Mutations in a minibinder against a PIN domain-containing protein

The target is a PIN domain-containing protein, or possibly one domain of it: MNSLLLDTHAWAWSLTDDKRLSAKAIALIEKAETILVSPISLFEIGQKVRLGKWPEMEPFVGRLAELLQEQGAIAAALTPEVCLAAAKMDWAHRDPFDRLLAATAMQNGMPIISADSIFDELVGNQLWIARFW

The starting minibinder: EERRRAFRERRRELRGRVRRLLIRLRIFLLFMRLIEEAVKNAKSPSRKKSLKELLEEYRRYYRRAKKEYREALAEYLADEREAQ

The predicted pose of the binder on its target:
Amino acid sequence: MNSLLLDTHAWAWSLTDDKRLSAKAIALIEKAETILVSPISLFEIGQKVRLGKWPEMEPFVGRLAELLQEQGAIAAALTPEVCLAAAKMDWAHRDPFDRLLAATAMQNGMPIISADSIFDELVGNQLWIARFW
Amino acid sequence: EERRRAFRERRRELRGRVRRLLIRLRIFLLFMRLIEEAVKNAKSPSRKKSLKELLEEYRRYYRRAKKEYREALAEYLADEREAQ
Repeated sequence: MNSLLLDTHAWAWSLTDDKRLSAKAIALIEKAETILVSPISLFEIGQKVRLGKWPEMEPFVGRLAELLQEQGAIAAALTPEVCLAAAKMDWAHRDPFDRLLAATAMQNGMPIISADSIFDELVGNQLWIARFW
Repeated sequence: EERRRAFRERRRELRGRVRRLLIRLRIFLLFMRLIEEAVKNAKSPSRKKSLKELLEEYRRYYRRAKKEYREALAEYLADEREAQ
């Protein structure tokens, strides 16, 4: 288990070593060979900044792709297959960002780092690995 | 044999930590640069004040990260001298 997908908040907090990251998340990120971040997370941050919902990220929003590169994280593919899997997933949770992140984790066969326990509803899906926090 | 394996693993861990802390320093420097540009471009005194406060917060983060990096580097270099 050397690869991890970060959800949007986990990624943003990883850039600054924010205290909202759990001790377990920090340890897993430090030990991982590969950290994946979905392009949908950059979109989510940009949208929330535009809507006034994430003002602390406003100075950084124009350079999110550069920050991803400087961190050494890998941009996960946001393919038609991921998008359709997210749309069709048997999961009552409606948030399109969370659905796309879950589908990305499943397609890449890796766990997600996320504080949001809603992902635990996916336990039992054959493609779902785990959520760590 | 087992001691040699543990020694190589410890050195890899120390080197990896030094590298990760250096990357973190570079990210904090980029953040500070971006905030400094935002201060220059702020259109109201209240926005400029809040950005200057954010800049000071990131300067504190950078100083703490630099201390951690220096400590990790010192540990790595001490271990390297013992290997020689």

All structures and changes in binding described here are computational predictions, and none has been checked by experiment.

The first candidate carries I23H, and its predicted effect is negative relative to the starting design, our initial reference. Ile23, in the binder's first helix, rests against target Gln71. The histidine variant cannot be placed reliably on the target, so a preference for a nonpolar side chain here is only an inference. The mutation is dropped.

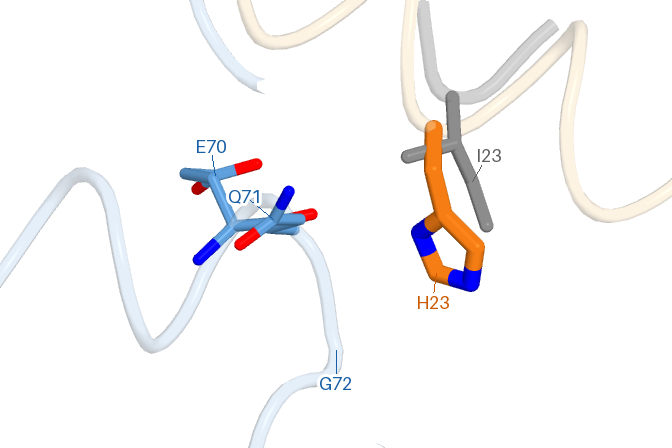
I23H beside target Glu70, Gln71 and Gly72, with the old side chain in gray, the new one in orange and target residues in blue. Dashes in these pictures mark polar contacts in a single prediction; the description keeps to bonds found in a majority of the models.

L54D and Y58F, both in the second helix, together come out behind in the prediction and are set aside. Binder Leu54 grazes target Pro59, while binder Tyr58 lies against target Thr16 and Phe60. A carboxylate may be poorly suited to this largely nonpolar patch, but the new complex is too uncertain to interpret, and neither mutation is tested alone.

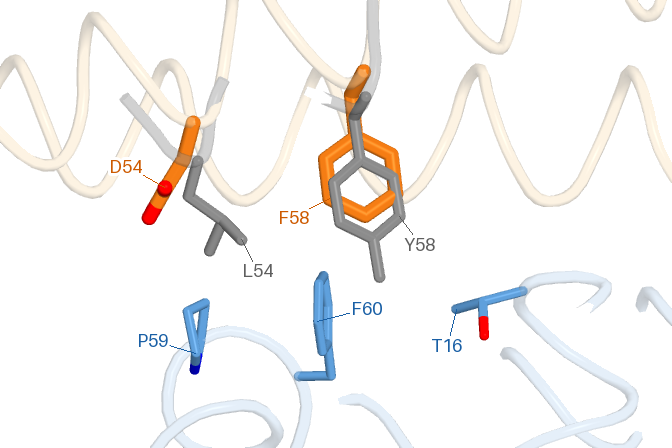
L54D and Y58F with target Thr16, Pro59 and Phe60.

With L34P, predicted affinity falls. Leu34 in the first helix packs against target Phe60 and Arg63. Proline yields no dependable model of the complex, but it plausibly gives up that packing and, lacking a backbone NH, disturbs the helix. The reference is unchanged.

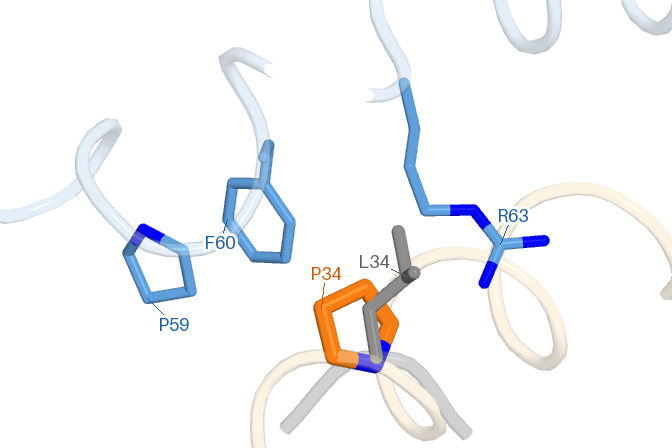
L34P with target Pro59, Phe60 and Arg63.

R20F is computed to be strongly favorable. Arg20 in the first helix lies against target Glu30; phenylalanine keeps that contact and also reaches target Ile26. Covering this hydrophobic side chain with an aromatic ring probably contributes to the gain. Elsewhere, binder Arg17 gains packing and a salt bridge with target Glu30, binder Ile27 meets target Leu67, and binder Tyr58 leaves target Thr16. This candidate becomes the reference.

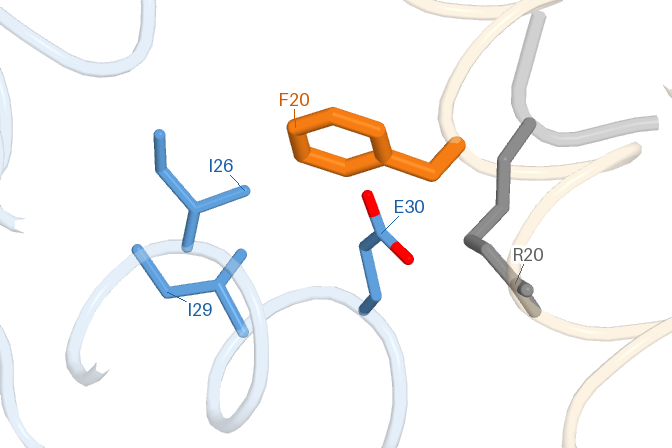
R20F with target Ile26, Ile29 and Glu30.

L34N is expected to reduce affinity sharply and is not kept. Asparagine still touches target Arg63 and even forms a hydrogen bond to it, but the contact with target Phe60 disappears. The polar bond seems a poor exchange for hydrophobic packing on an aromatic ring.

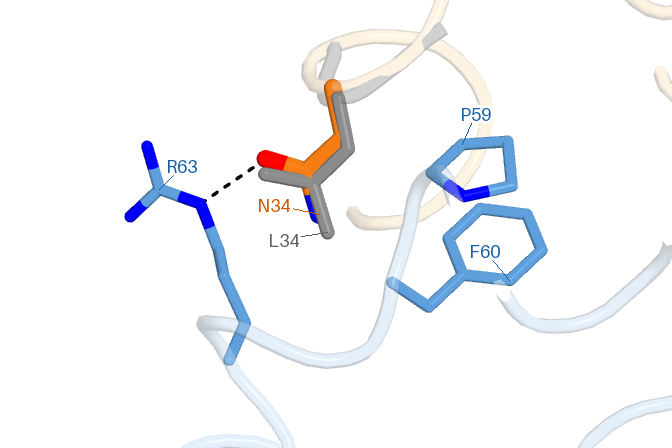
L34N alongside target Pro59, Phe60 and Arg63.

The predicted effect of F20D is strongly negative, so binder Phe20 stays. No trustworthy binding geometry emerges for aspartate. It likely fails to cover target Ile26 as the ring does, and it would bring a negative charge close to target Glu30.

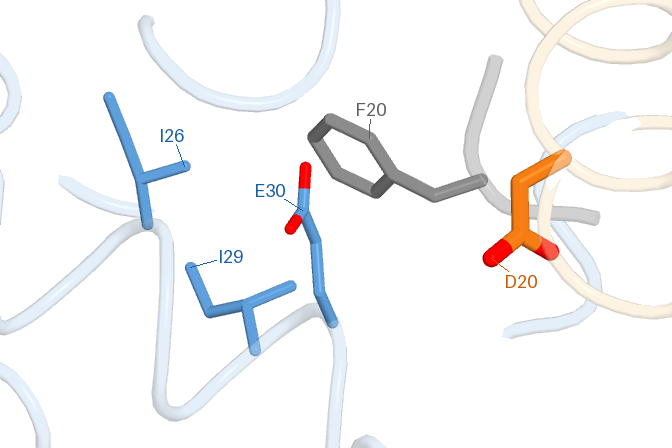
F20D alongside target Ile26, Ile29 and Glu30.

E13Y and R24Q, paired in the first helix, come out far behind in the prediction. Binder position 13 merely trades a glancing contact with target Lys31 for one with Glu30. Binder Arg24 has both packing and a salt bridge with target Asp17, which glutamine replaces with a hydrogen bond to the backbone of target Leu15. Losing Arg24 is the likelier cause, even though binder Arg64 now pairs with Asp17, but the two mutations are not separated. Both are discarded.

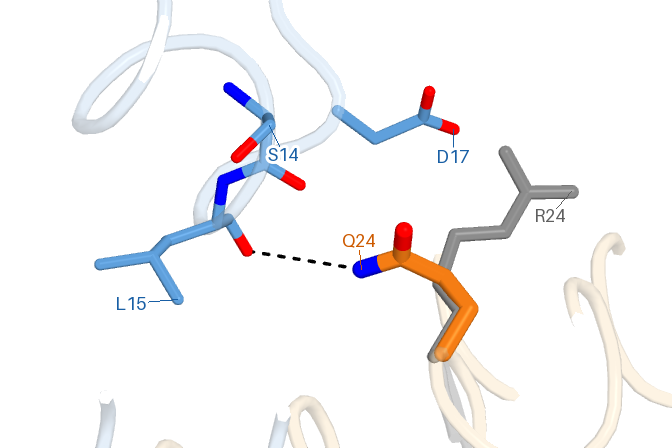
R24Q with target Ser14, Leu15 and Asp17.

With Y61K, predicted affinity rises greatly. Tyr61 in the second helix has no lasting contact with the target, whereas lysine donates a hydrogen bond to the backbone of target Thr16. Its long, flexible chain apparently reaches an acceptor that the rigid ring misses. Binder Tyr58 also returns to Thr16, while binder Ile27 loses target Leu67 and Glu70. Y61K joins R20F in the reference.

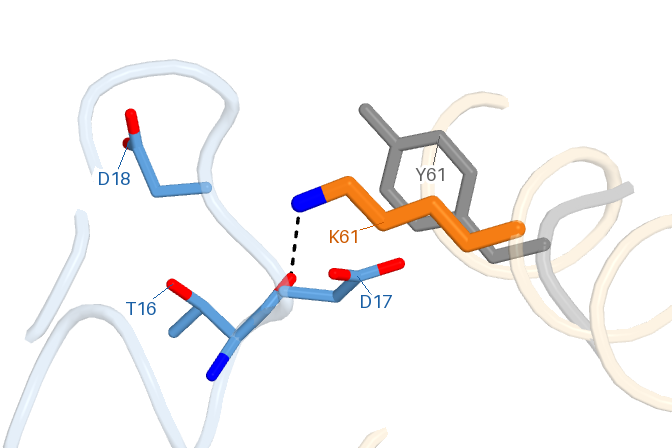
Y61K with target Thr16, Asp17 and Asp18.

E13M leaves predicted affinity about the same. Binder Glu13 only brushes target Lys31, and methionine finds no steady partner, as befits a position at the rim of the interface. The reference keeps glutamate.

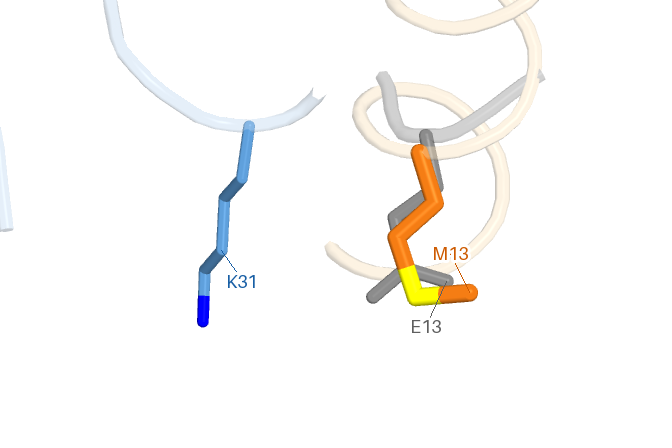
E13M with target Lys31.

I27V and L34I, both in the first helix, are together computed to be favorable. Binder Val27 keeps the contact with target Gln71 and exchanges target Leu15 for Glu70. Binder Ile34 retains target Phe60 and Arg63 and adds Leu67. Nearby, binder Arg26 and Leu30 settle against target Glu70, and binder Arg19 hydrogen bonds to the backbone of target Ala32, although binder Tyr58 again leaves target Thr16. Reshaping these side chains while keeping them hydrophobic may improve the fit, but the credit belongs to the pair. Both enter the reference.

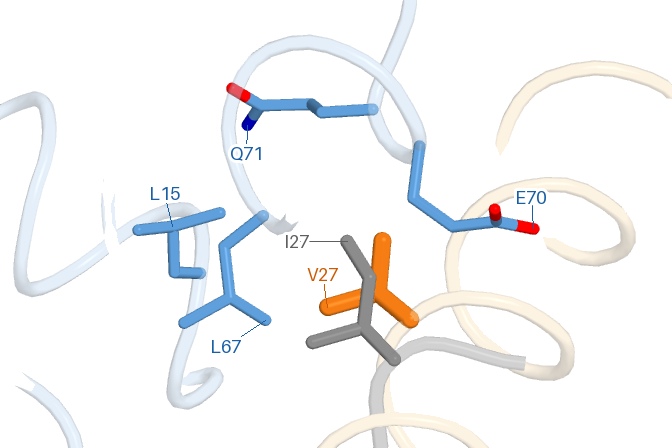
I27V with target Leu15, Leu67, Glu70 and Gln71.

The candidate with E36K and E37D comes out about level in the prediction and is not adopted. Position 36 of the first helix has no steady partner with either charge, and the shorter Asp37 preserves the salt bridge from binder Glu37 to target Arg63. The bond from binder Arg19 to target Ala32 is lost at little apparent cost.

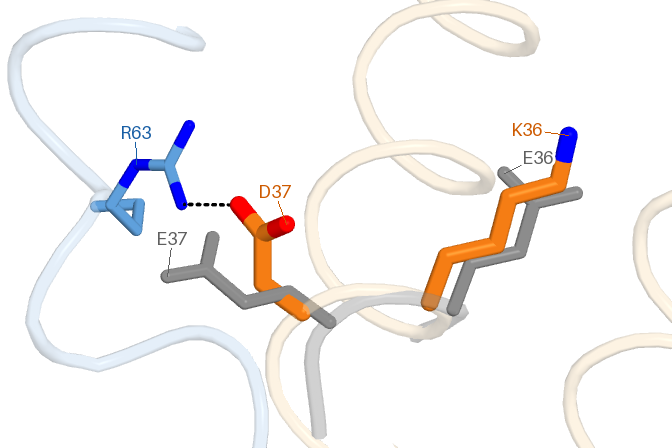
E36K and E37D with target Arg63.

Combining R26N with V27Y makes predicted affinity fall steeply. In the first helix, Arg26 and Val27 both lie against target Glu70, and neither replacement does. Tyrosine keeps target Gln71, touches target Leu15 and hydrogen bonds to the backbone of target Ser14. Meanwhile, binder Phe20 loses target Ile26, and binder Arg19 loses target Ala32. The bulky ring may push the helix out of position, though R26N could share the responsibility. Neither is retained.

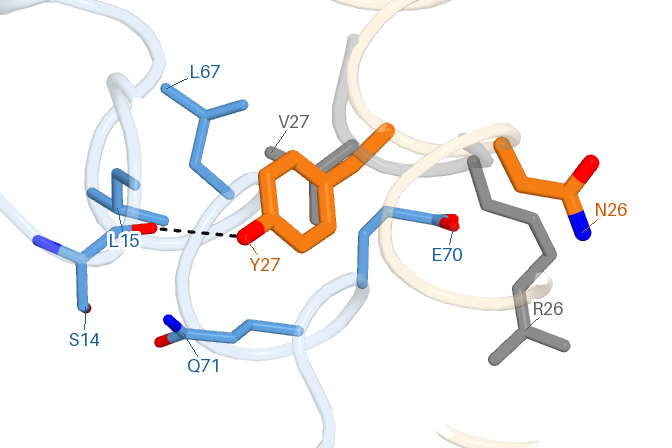
R26N and V27Y with target Ser14, Leu15, Leu67, Glu70 and Gln71.

A6I in the first helix and K66L in the second have a roughly neutral predicted effect. Neither position engages the target before or after. Binder Arg19 again loses its bond to target Ala32, suggesting that this bond is dispensable. The reference stands.

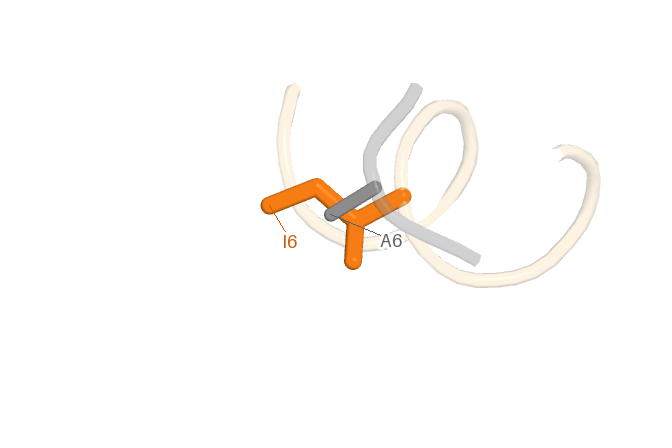
A6I, with no target residue close enough to be drawn.

I35M is computed to be unfavorable. Ile35 in the first helix sits against target Phe60, and methionine reaches both Phe60 and Pro59. Binder Tyr58 regains target Thr16, but binder Ile34 loses target Leu67 and binder Leu51 loses target Pro59. The longer side chain may gain its extra contact at its neighbors' expense, and isoleucine is retained.

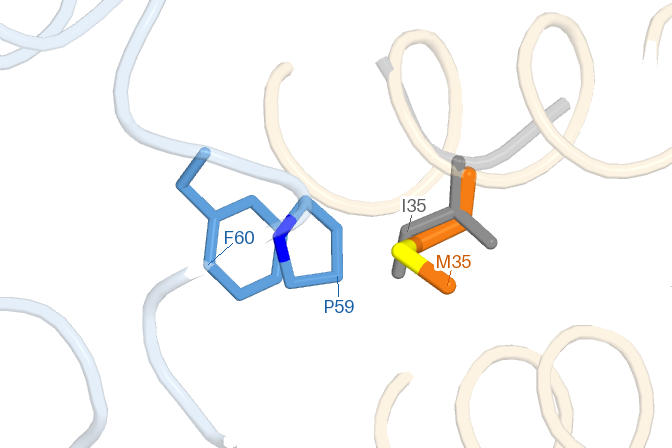
I35M with target Pro59 and Phe60.

R47Y is expected to make little difference to affinity. Arg47 in the second helix forms a salt bridge with target Glu58, and tyrosine substitutes a hydrogen bond to the same residue, while binder Leu54 gains contact with target Phe60. A positive charge does not appear essential here, though the reference keeps arginine.

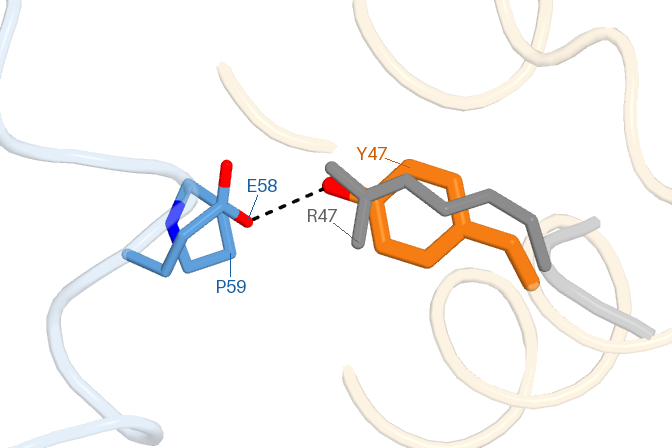
R47Y with target Glu58 and Pro59.

With D79Q, predicted affinity hardly moves. This position lies late in the second helix, where neither side chain has a steady contact with the target. The mutation is not carried forward.

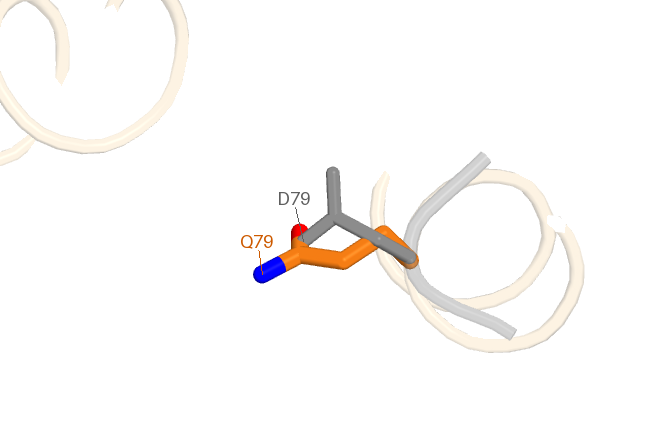
D79Q, with no target residue near enough to be shown.

R26K comes out about even in the prediction. Lysine lies against target Glu70 just as binder Arg26 does, probably because both offer a long chain with a positive tip. The reference remains as it is.

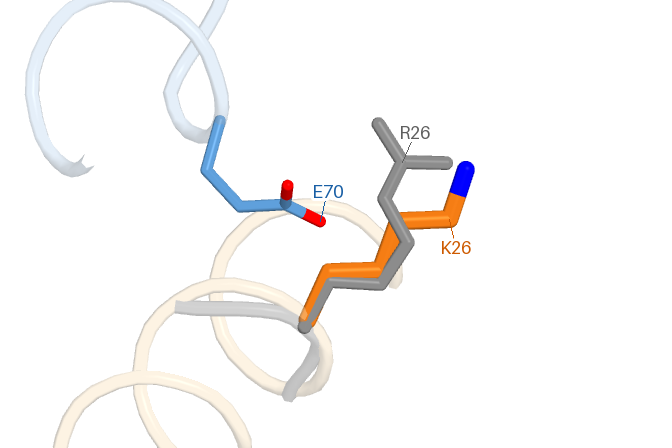
R26K with target Glu70.

The best design overall carries R20F, I27V, L34I and Y61K. Its predicted affinity is far above that of the starting design, and its interface is modelled with confidence.

Its sequence is: EERRRAFRERRRELRGRVRFLLIRLRVFLLFMRIIEEAVKNAKSPSRKKSLKELLEEYRRKYRRAKKEYREALAEYLADEREAQ

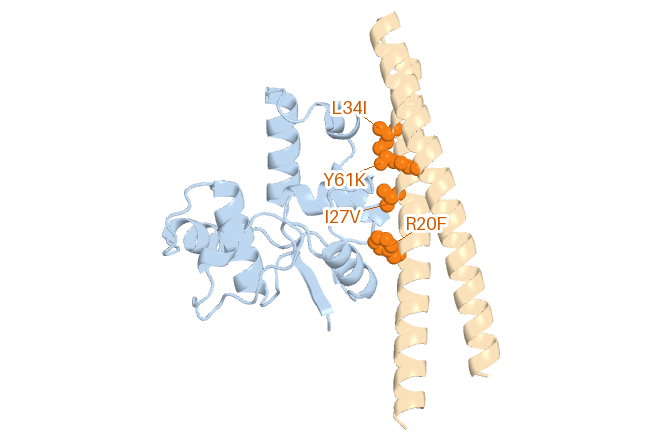
The whole final complex, with the target in pale blue, the binder in pale orange and the side chains that differ from the start as orange spheres.

For this target, the predictions favor a hydrophobic face along the binder's first helix. At one end, an aromatic Phe20 covers target Ile26, Ile29 and Glu30. In the middle, aliphatic Ile23, Val27 and Leu30 meet target Glu66, Leu67, Glu70 and Gln71. Farther along, branched Ile34 and Ile35 sit against target Phe60. Binder Phe28 and Phe31 complete this face around target Thr16, although no mutation tests them.

Around that face, the predictions favor long polar side chains: binder Lys61 reaching the backbone of target Thr16, and probably binder Arg24 pairing with target Asp17. Binder position 26 accepts arginine or lysine, position 37 either acid, and position 47 arginine or tyrosine. Mutations away from the interface bring little predicted benefit.

The changes to avoid in the binder, by these predictions, are aspartate at 20, histidine at 23, proline or asparagine at 34, and methionine at 35. Glutamine at 24, tyrosine at 27 and aspartate at 54 are also suspect, though each appears only alongside another mutation.